A tyrosine lies exposed on a strand of bacterial single-stranded DNA-binding protein, with aliphatic side chains and glutamates nearby. This surface is the target, and the binder is a nanobody. All structures and outcomes here are computed, so each change in binding is a prediction rather than a measurement.

Target sequence: MAGSVNKVILIGHLGRDPETRTTGAGSRVVIFSLATSESWRDRDSGERRQRTEWHNVVVYNEPLGKIAEQYLRKGSLCYLEGQLATRSYTDKDGVERKVTEILLKAFRGELALLDRAERSAPDESDYGRESSRPAHDDRRMSMGDTPRAPTSQQIDDDIPF

Starting nanobody: EVQLVESGGGLVQPGGSLRLSCAASGFTISSFFMSWVRQAPGKGLEWIGVIRRDGSTIYNPSLKSLVTISRDNSKNTLYLQMNSLRAEDTATYYCARLLTLSSSEGPEGLAIWGQGTTVTVSS

Structure prediction before any mutation:
């Protein structure tokens, strides 16, 4: 069927350093989790609320994978465009599971770094990057203190690619 | 050589408006995703929005009603219009060229930042 659109745009922060894995077909992929957060004020209580969603990102696009591997780190802010895919796998306990991923396919997808380069001279830009990272580390509290439960939103070593 | 120069910052009263400019040289801005990012004193970086190559914009939801990103391709210049400014909008504002998928972009395709322009919102 022609005429469908499958496009995802995310801007968010990495929860861990990217990992490189080899698929069953021998291709290299780079994977990472990306946090997006929203906040609002509860109409009834007046309290400020926040929700964080974690996204599994799989970079099949080799040039983008190299860039992600080289320049993205835990806490990095990035922009990406990809597509949704849901696949099934059997976990270590024999239970069938589903995982929804954001794919950056070969010759498709966008990845843009919103952090400044680390090699900057010690000036306001370096200072800003360091300040930015501690501020973004608050998102790590929702995942950083949790040693990635086997079924958590983080990358699971048992997920086949 | 690739360069981004922000201008238009300064002192403004609460409720006021300000338009920042980012003059680009060494590349064509419509060929890249471009972004505005800010940093308040003592705070981390906060992205404001992204303008994509086709001219469509994506804004940080917390700022969406206050800001408009635009560009003038004939002047190779990116703009940030800010309205109804508040004290918490006091910050250094940066424009940035974001990475593209061009294989010729190697390390030069990394995000390129300007030096920033400071906006102070104060009575």
């Amino acid at each position: 069927m022609a005429g469908s659109v499958n496009k995802v745009i995310l801007i968010g922060h990495l929860g861990r350093d990217p990992e490189t894995r080899t698929t069953g077909a021998g291709s290299r992929v780079v994977i990472f989790s990306l946090a997006t957060s929203e906040s609002w004020r509860d109409r009834d209580s007046g309290e400020r609320r926040q929700r964080t969603e974690w996204h599994n990102v799989v970079v099949y696009n080799e040039p983008l994978g190299k860039i992600a591997e080289q320049y993205l780190r835990k806490g990095s802010l990035c922009y990406l465009e990809g597509q949704l895919a849901t696949r099934s796998y059997t976990d270590k306990d024999g239970v069938e599971r589903k995982v929804t991923e954001i794919l950056l396919k070969a010759f498709r997808g966008e990845l843009a770094l919103l952090d400044r380069a680390e090699r900057s001279a010690p000036d306001e830009s370096d200072y800003g990057r360091e300040s930015s990272r501690p501020a973004h580390d608050d998102r790590r509290m929702s995942m950083g203190d949790t040693p990635r439960a086997p079924t958590s939103q983080q990358i699971d070593d048992d997920i086949p690619f | 050589e690739v360069q981004l120069v922000e201008s238009g910052g300064g002192l403004v009263q609460p409720g006021g408006s300000l338009r920042l400019s980012c003059a680009a040289s060494g590349f064509t801005i419509s060929s890249f995703f471009m972004s505005w990012v800010r940093q308040a004193p003592g705070k981390g970086l906060e992205w404001i929005g992204v303008i994509r190559r086709d001219g469509s914009t994506i804004y940080n939801p917390s700022l969406k009603s206050l800001v408009t990103i635009s560009r003038d391709n004939s002047k190779n210049t990116l703009y940030l219009q800010m309205n109804s400014l508040r004290a918490e909008d006091t910050a250094t504002y940066y424009c940035a060229r974001l990475l593209t998928l061009s294989s010729s972009e190697g390390p030069e395709g990394l995000a390129i930042w300007g030096q920033g322009t400071t906006v102070t919102v104060s009575s």

Numbering runs sequentially along each chain, not by an antibody scheme, and the target's tyrosine is Y79. Each candidate is built from and compared with the current lead, initially the starting nanobody.

## Candidate 1

Binder S35 in CDR1 grazes target L114, R52 in CDR2 pairs with target E81 near K7, and L99 in CDR3 rests on target I67. What does S35->F/R52->M/L99->I do?

Prediction: The trio is predicted to diminish binding greatly. No reliable pose emerges, so although losing the salt bridge may matter, no single substitution can be blamed.

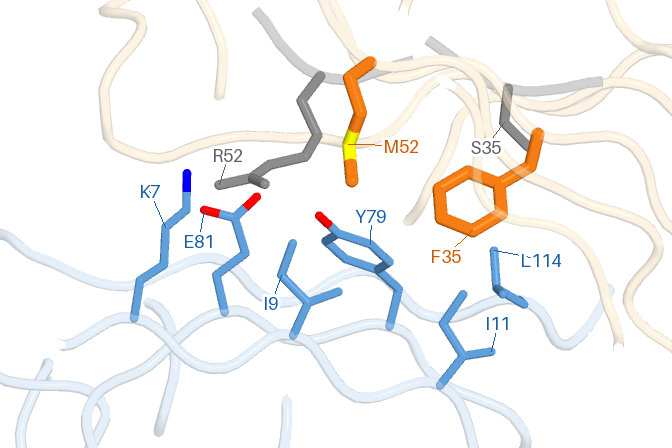
R52->M and S35->F near target K7, E81 and L114, with old side chains gray, new ones orange and target residues blue. The close-ups each come from a single predicted structure, whose polar contacts are dashed; some don't hold up in repeat predictions, and the text doesn't count them.

## Candidate 2

Binder F33 in CDR1 lies against target Y79, E81 and E110. How does F33->R fare beside these glutamates?

Prediction: Binding is predicted to diminish. Arginine forms salt bridges with both and hydrogen-bonds to Y79, but the pose shifts, parting binder I58 from target Y79 and binder L99 from target I67. The charge pairs apparently cannot repay the lost packing.

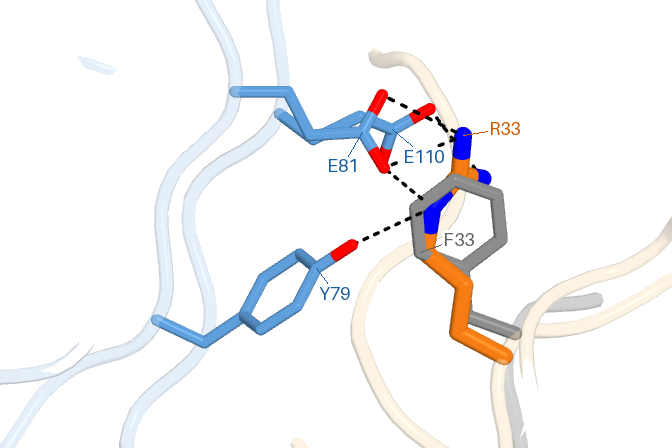
F33->R with target Y79, E81 and E110.

## Candidate 3

Binder I58 in CDR2 touches target I9 and Y79. What follows when I58->V removes one carbon?

Prediction: This trim is predicted to diminish binding. Valine keeps I9 but loses Y79, probably for lack of reach.

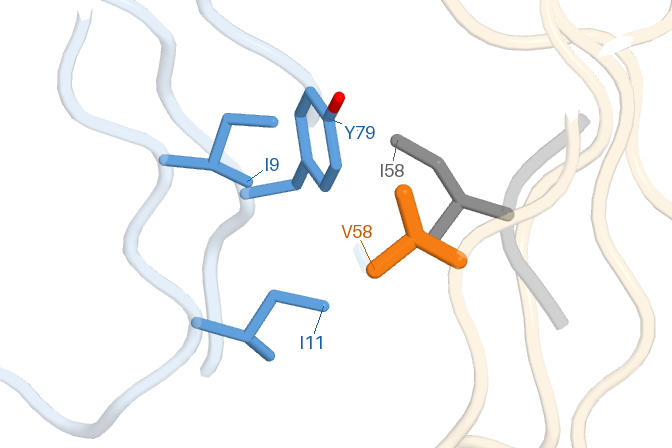
I58->V with target I9, I11 and Y79.

## Candidate 4

Binder S103 in CDR3 has no lasting target contact. Does S103->G matter?

Prediction: Binding is predicted to stay about the same. Glycine finds no partner either, and the starting nanobody remains the current lead.

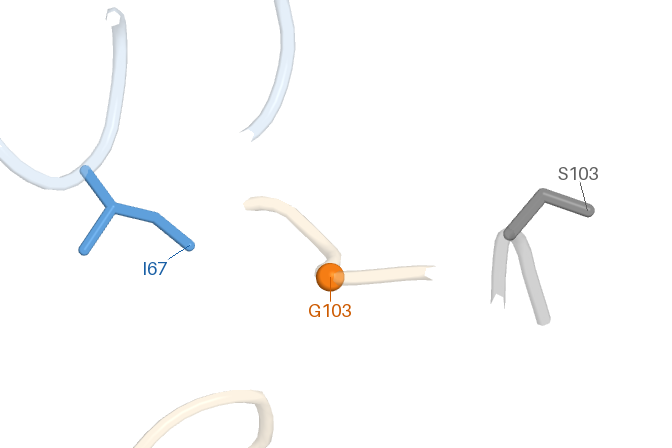
S103->G near target I67, with the old binder laid onto the new pose.

## Candidate 5

Binder F33, V50 and I58 all meet target Y79, with F33 also touching the two glutamates and I58 touching target I9. What comes of F33->Y/V50->L/I58->L?

Prediction: Together they are predicted to diminish binding sharply, leaving no dependable pose. Each is chemically mild, but reshaping three neighbours of one tyrosine may spoil the fit.

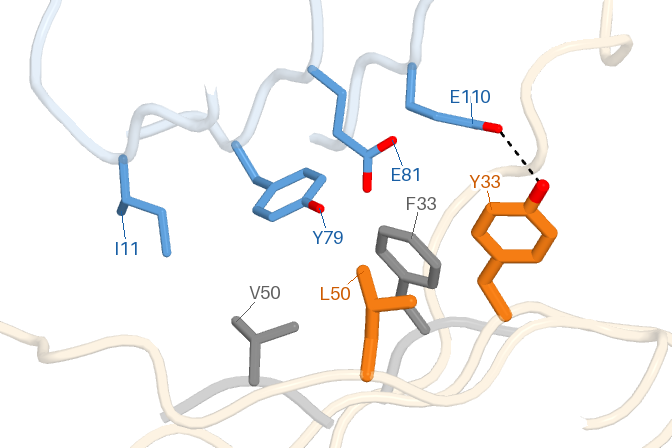
F33->Y and V50->L with target I11, Y79, E81 and E110.

## Candidate 6

Binder L110 in CDR3 leans on target Y71, in a helix. What is the effect of the smaller, polar side chain in L110->S?

Prediction: It is predicted to boost binding, and this candidate becomes the current lead. Serine holds no steady contact, but the pose shifts: binder R52 hydrogen-bonds to target Y79, and binder L99 gains target Y71 and L113. Removing the leucine may let the nanobody settle more favorably.

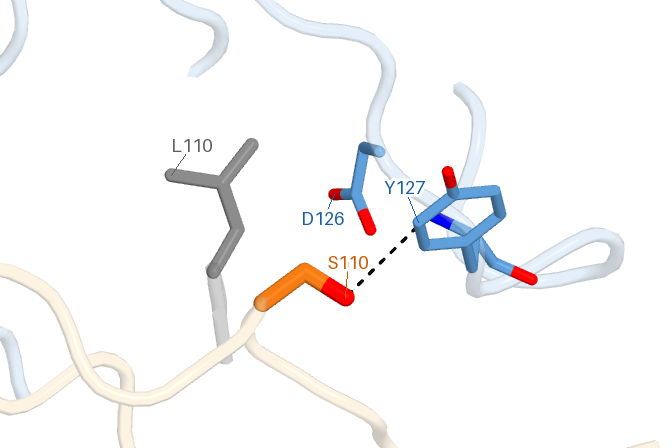
L110->S near target D126 and Y127, with the old binder laid onto the new pose.

## Candidate 7

Binder L101 now touches target L64 and I67 and shares a backbone hydrogen bond with target L111. Binder S103 hydrogen-bonds to the target loop at F107, R108 and G109, while binder S104 is free. What happens with L101->P/S103->G/S104->G?

Prediction: The set is predicted to diminish binding. The pose moves and those bonds vanish, with P101 only brushing target E110 and G104 target P63. Proline lacks a backbone NH, a plausible cause, though it is not tested alone.

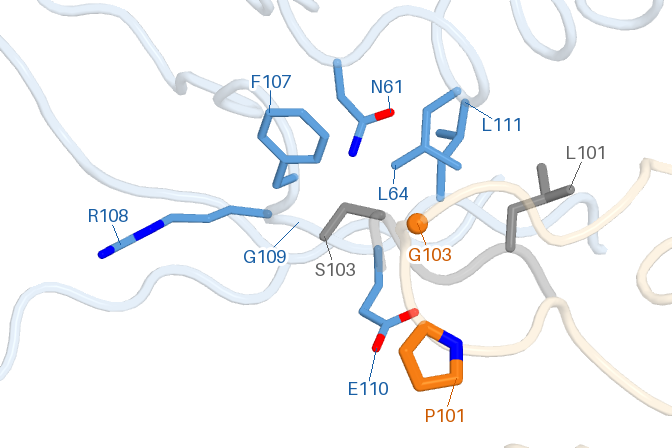
S103->G and L101->P with target L64, F107, R108, G109 and L111.

## Candidate 8

Binder S103 sits against target F107 and R108. How does adding a negative charge through S103->D play out?

Prediction: Predicted binding is essentially unchanged. The pose shifts, aspartate keeps no steady contact, and binder T100 leaves target A112. The contacts do not explain why these losses cost so little.

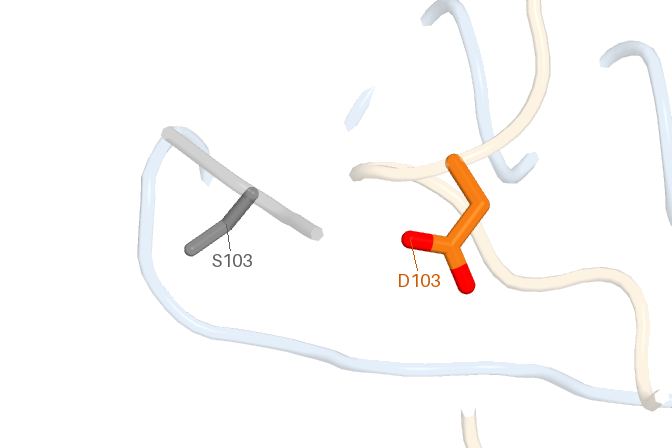
S103->D, with the old binder laid onto the new pose and no target residue close enough to draw.

## Candidate 9

Binder I58 spans target I9 and Y79. What does an aromatic ring do here, in I58->F?

Prediction: Binding is predicted to hold level, so isoleucine stays. Phenylalanine keeps both contacts and adds target I11. Taken with valine, this suggests that reaching Y79 counts for more than extra bulk.

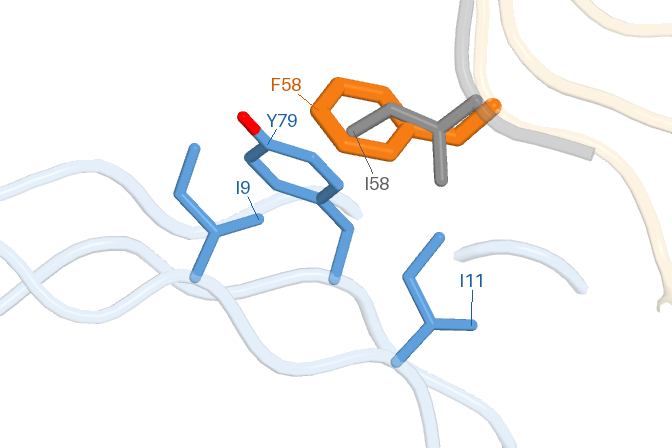
I58->F with target I9, I11 and Y79.

## Candidate 10

Binder S103 bonds to the backbone of target F107, R108 and G109. What about a longer acid, S103->E?

Prediction: No appreciable change in binding is predicted, and serine stays. Glutamate retains the bonds to F107 and R108 but not G109. The position seems tolerant of different side chains.

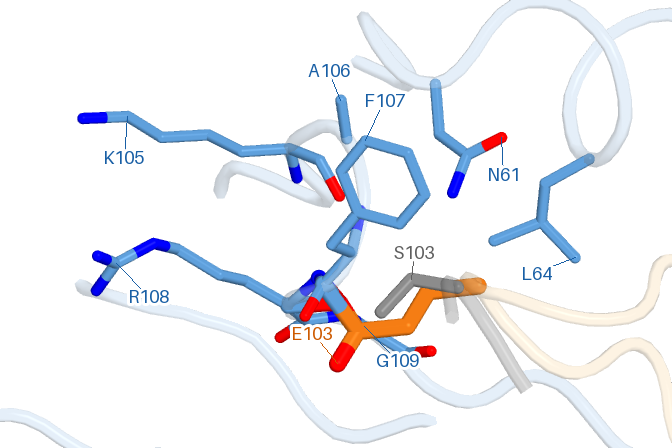
S103->E with target N61, F107, R108 and G109.

## Candidate 11

Binder L101 contacts the target's helical L64 and I67 while its backbone pairs with target L111. What does L101->A bring?

Prediction: Alanine is predicted to boost binding and is carried forward. The helix contacts go, the backbone bond survives, and binder S103 gains a hydrogen bond to the backbone of target K105. A small side chain may help the loop seat itself.

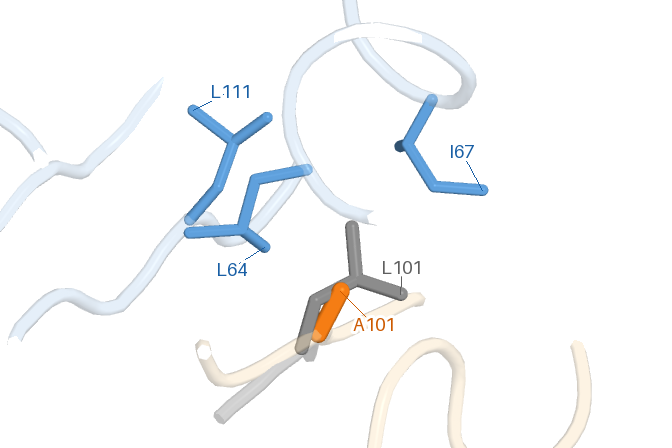
L101->A with target L64, I67 and L111.

## Candidate 12

Binder L99 nestles against target Y71 and L113, sharing a backbone hydrogen bond with the latter. How does L99->P compare?

Prediction: Proline is predicted to diminish binding severely. It still touches L113 but loses Y71 and the backbone bond, probably because it has no NH to donate. Hydrogen bonds from binder R52 and S103 to target Y79 and K105 also disappear.

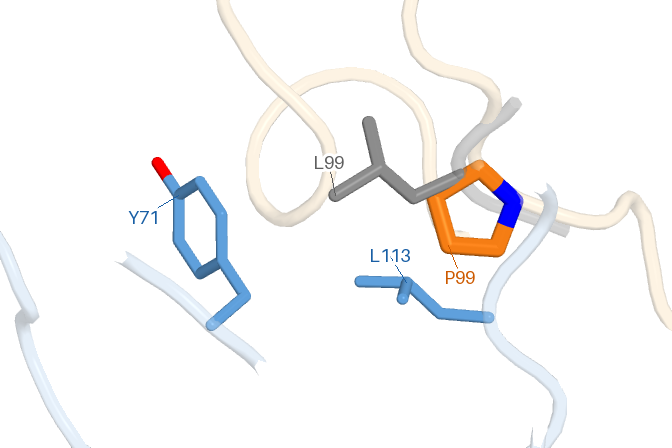
L99->P with target Y71 and L113.

## Candidate 13

Binder T100 touches target A112, S103 engages target N61, K105 and F107 through G109, and binder S104 lacks a steady partner. Where does T100->S/S103->G/S104->T lead?

Prediction: The combination is predicted to boost binding and becomes the current lead. S100 keeps target A112, G103 keeps backbone bonds to target N61 and G109, and T104 meets target F107. Threonine's methyl group may suit that ring, but the credit cannot be divided.

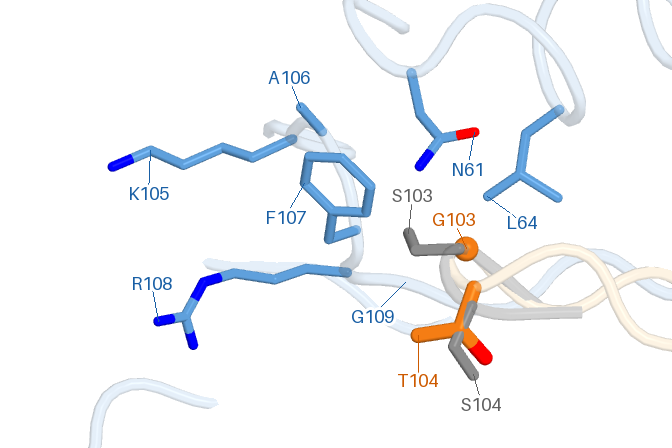
S103->G and S104->T with target N61, F107, R108 and G109.

## Candidate 14

Binder L98 in CDR3 rests on target A112 and L114. What results from L98->R?

Prediction: The substitution is predicted to diminish binding. Arginine hydrogen-bonds to the backbone of target L113, L114 and D115 but gives up A112, and the shifted pose separates binder L99 from target I67. A charge probably suits this nonpolar patch poorly.

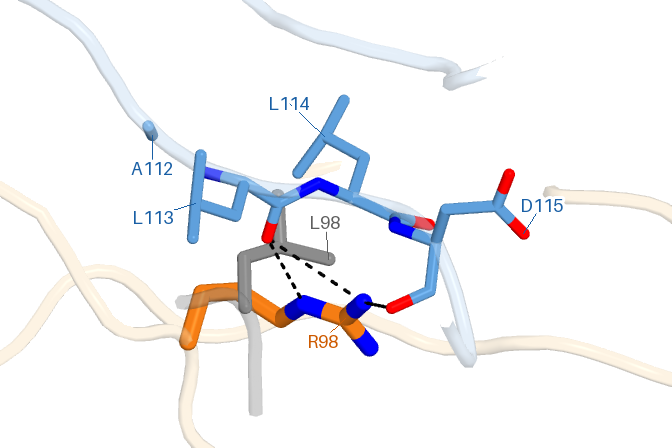
L98->R with target A112, L113, L114 and D115.

## Candidate 15

Binder F33 now covers target Y79, E110 and A112. How does the smaller side chain of F33->T do?

Prediction: Binding is predicted to diminish. Threonine makes no lasting contact, and binder L99 loses target I67. Alongside the arginine result, this points to a need for the ring's broad nonpolar face.

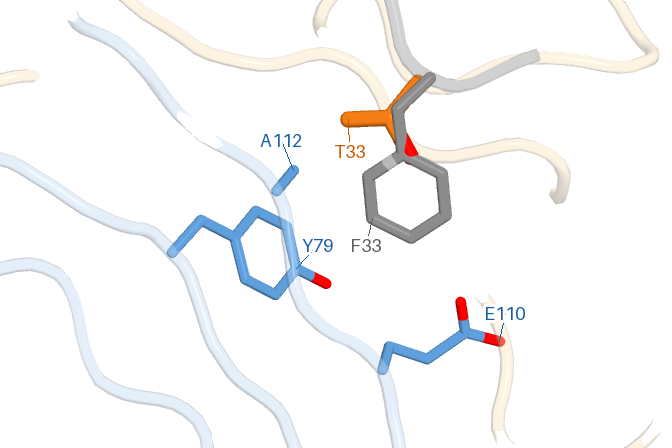
F33->T with target Y79, E110 and A112.

## Candidate 16

Binder T104 touches target F107. Does lengthening it with T104->M make a difference?

Prediction: Binding is predicted to remain much the same, so threonine is kept. Methionine also touches F107, and new contacts from binder V37 and L45 to target M143 bring no evident benefit.

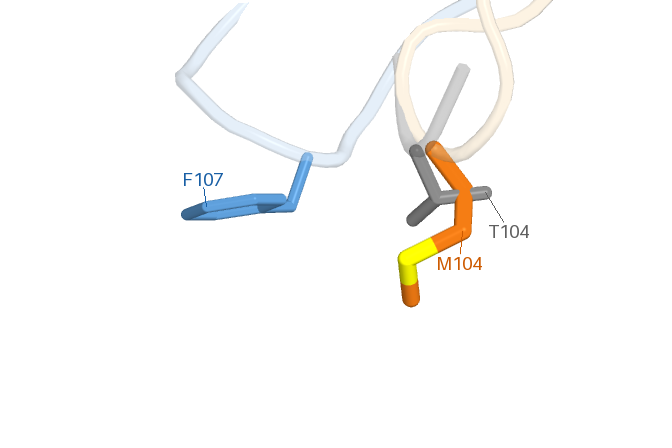
T104->M with target F107.

## Candidate 17

Binder R52 bonds to target Y79 and E81 but lies near the target's like-charged K7. Binder S100 touches target A112, and binder E108 has no steady contact. What does R52->K/S100->W/E108->M yield?

Prediction: These substitutions are predicted to diminish binding. K52 keeps both bonds and avoids K7, W100 adds a hydrogen bond to target E110, and M108 stays free. However, binder R53 loses its salt bridge to E110, and binder F33 and L99 lose target A112 and I67. Tryptophan may crowd its neighbours, though its effect is not isolated.

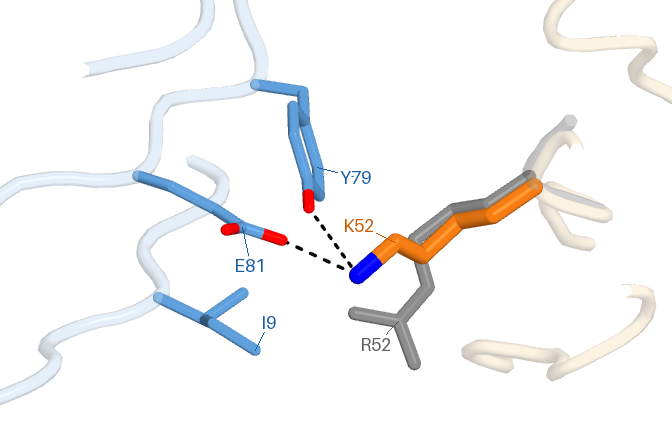
R52->K with target I9, Y79 and E81.

## What the target wants

The best design overall is candidate 13, carrying T100->S/L101->A/S103->G/S104->T/L110->S. Together these are predicted to boost binding greatly over the start, with a confidently modelled interface.

Final sequence: EVQLVESGGGLVQPGGSLRLSCAASGFTISSFFMSWVRQAPGKGLEWIGVIRRDGSTIYNPSLKSLVTISRDNSKNTLYLQMNSLRAEDTATYYCARLLSASGTEGPEGSAIWGQGTTVTVSS

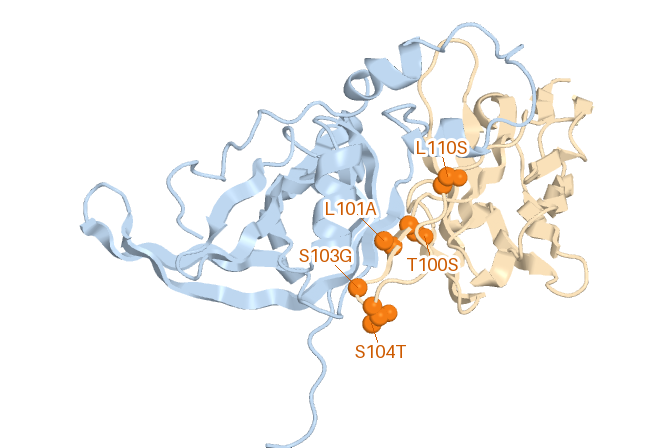
The whole final complex, with the target pale blue, the binder pale orange and side chains that differ from the start as orange spheres.

The predictions favor nonpolar packing around target Y79, from phenylalanine at binder position 33 and isoleucine or phenylalanine at 58. Binder W47, V50 and L98 cover the neighbouring target I11, L77, A112 and L114, while binder R52 and R53 supply positive charge to target E81 and E110.

In CDR3, they favor leucine at 99, small residues at 100, 101 and 110, and backbone hydrogen bonds from binder 99, 101 and 103 to target L113, L111 and G109. Binder position 103 tolerates several side chains, and either threonine or methionine at 104 can meet target F107.

They disfavor proline in that backbone-paired stretch, especially at binder 99, as well as arginine at 33 or 98, shorter side chains at 33 or 58, and reshaping several contacts around target Y79 at once.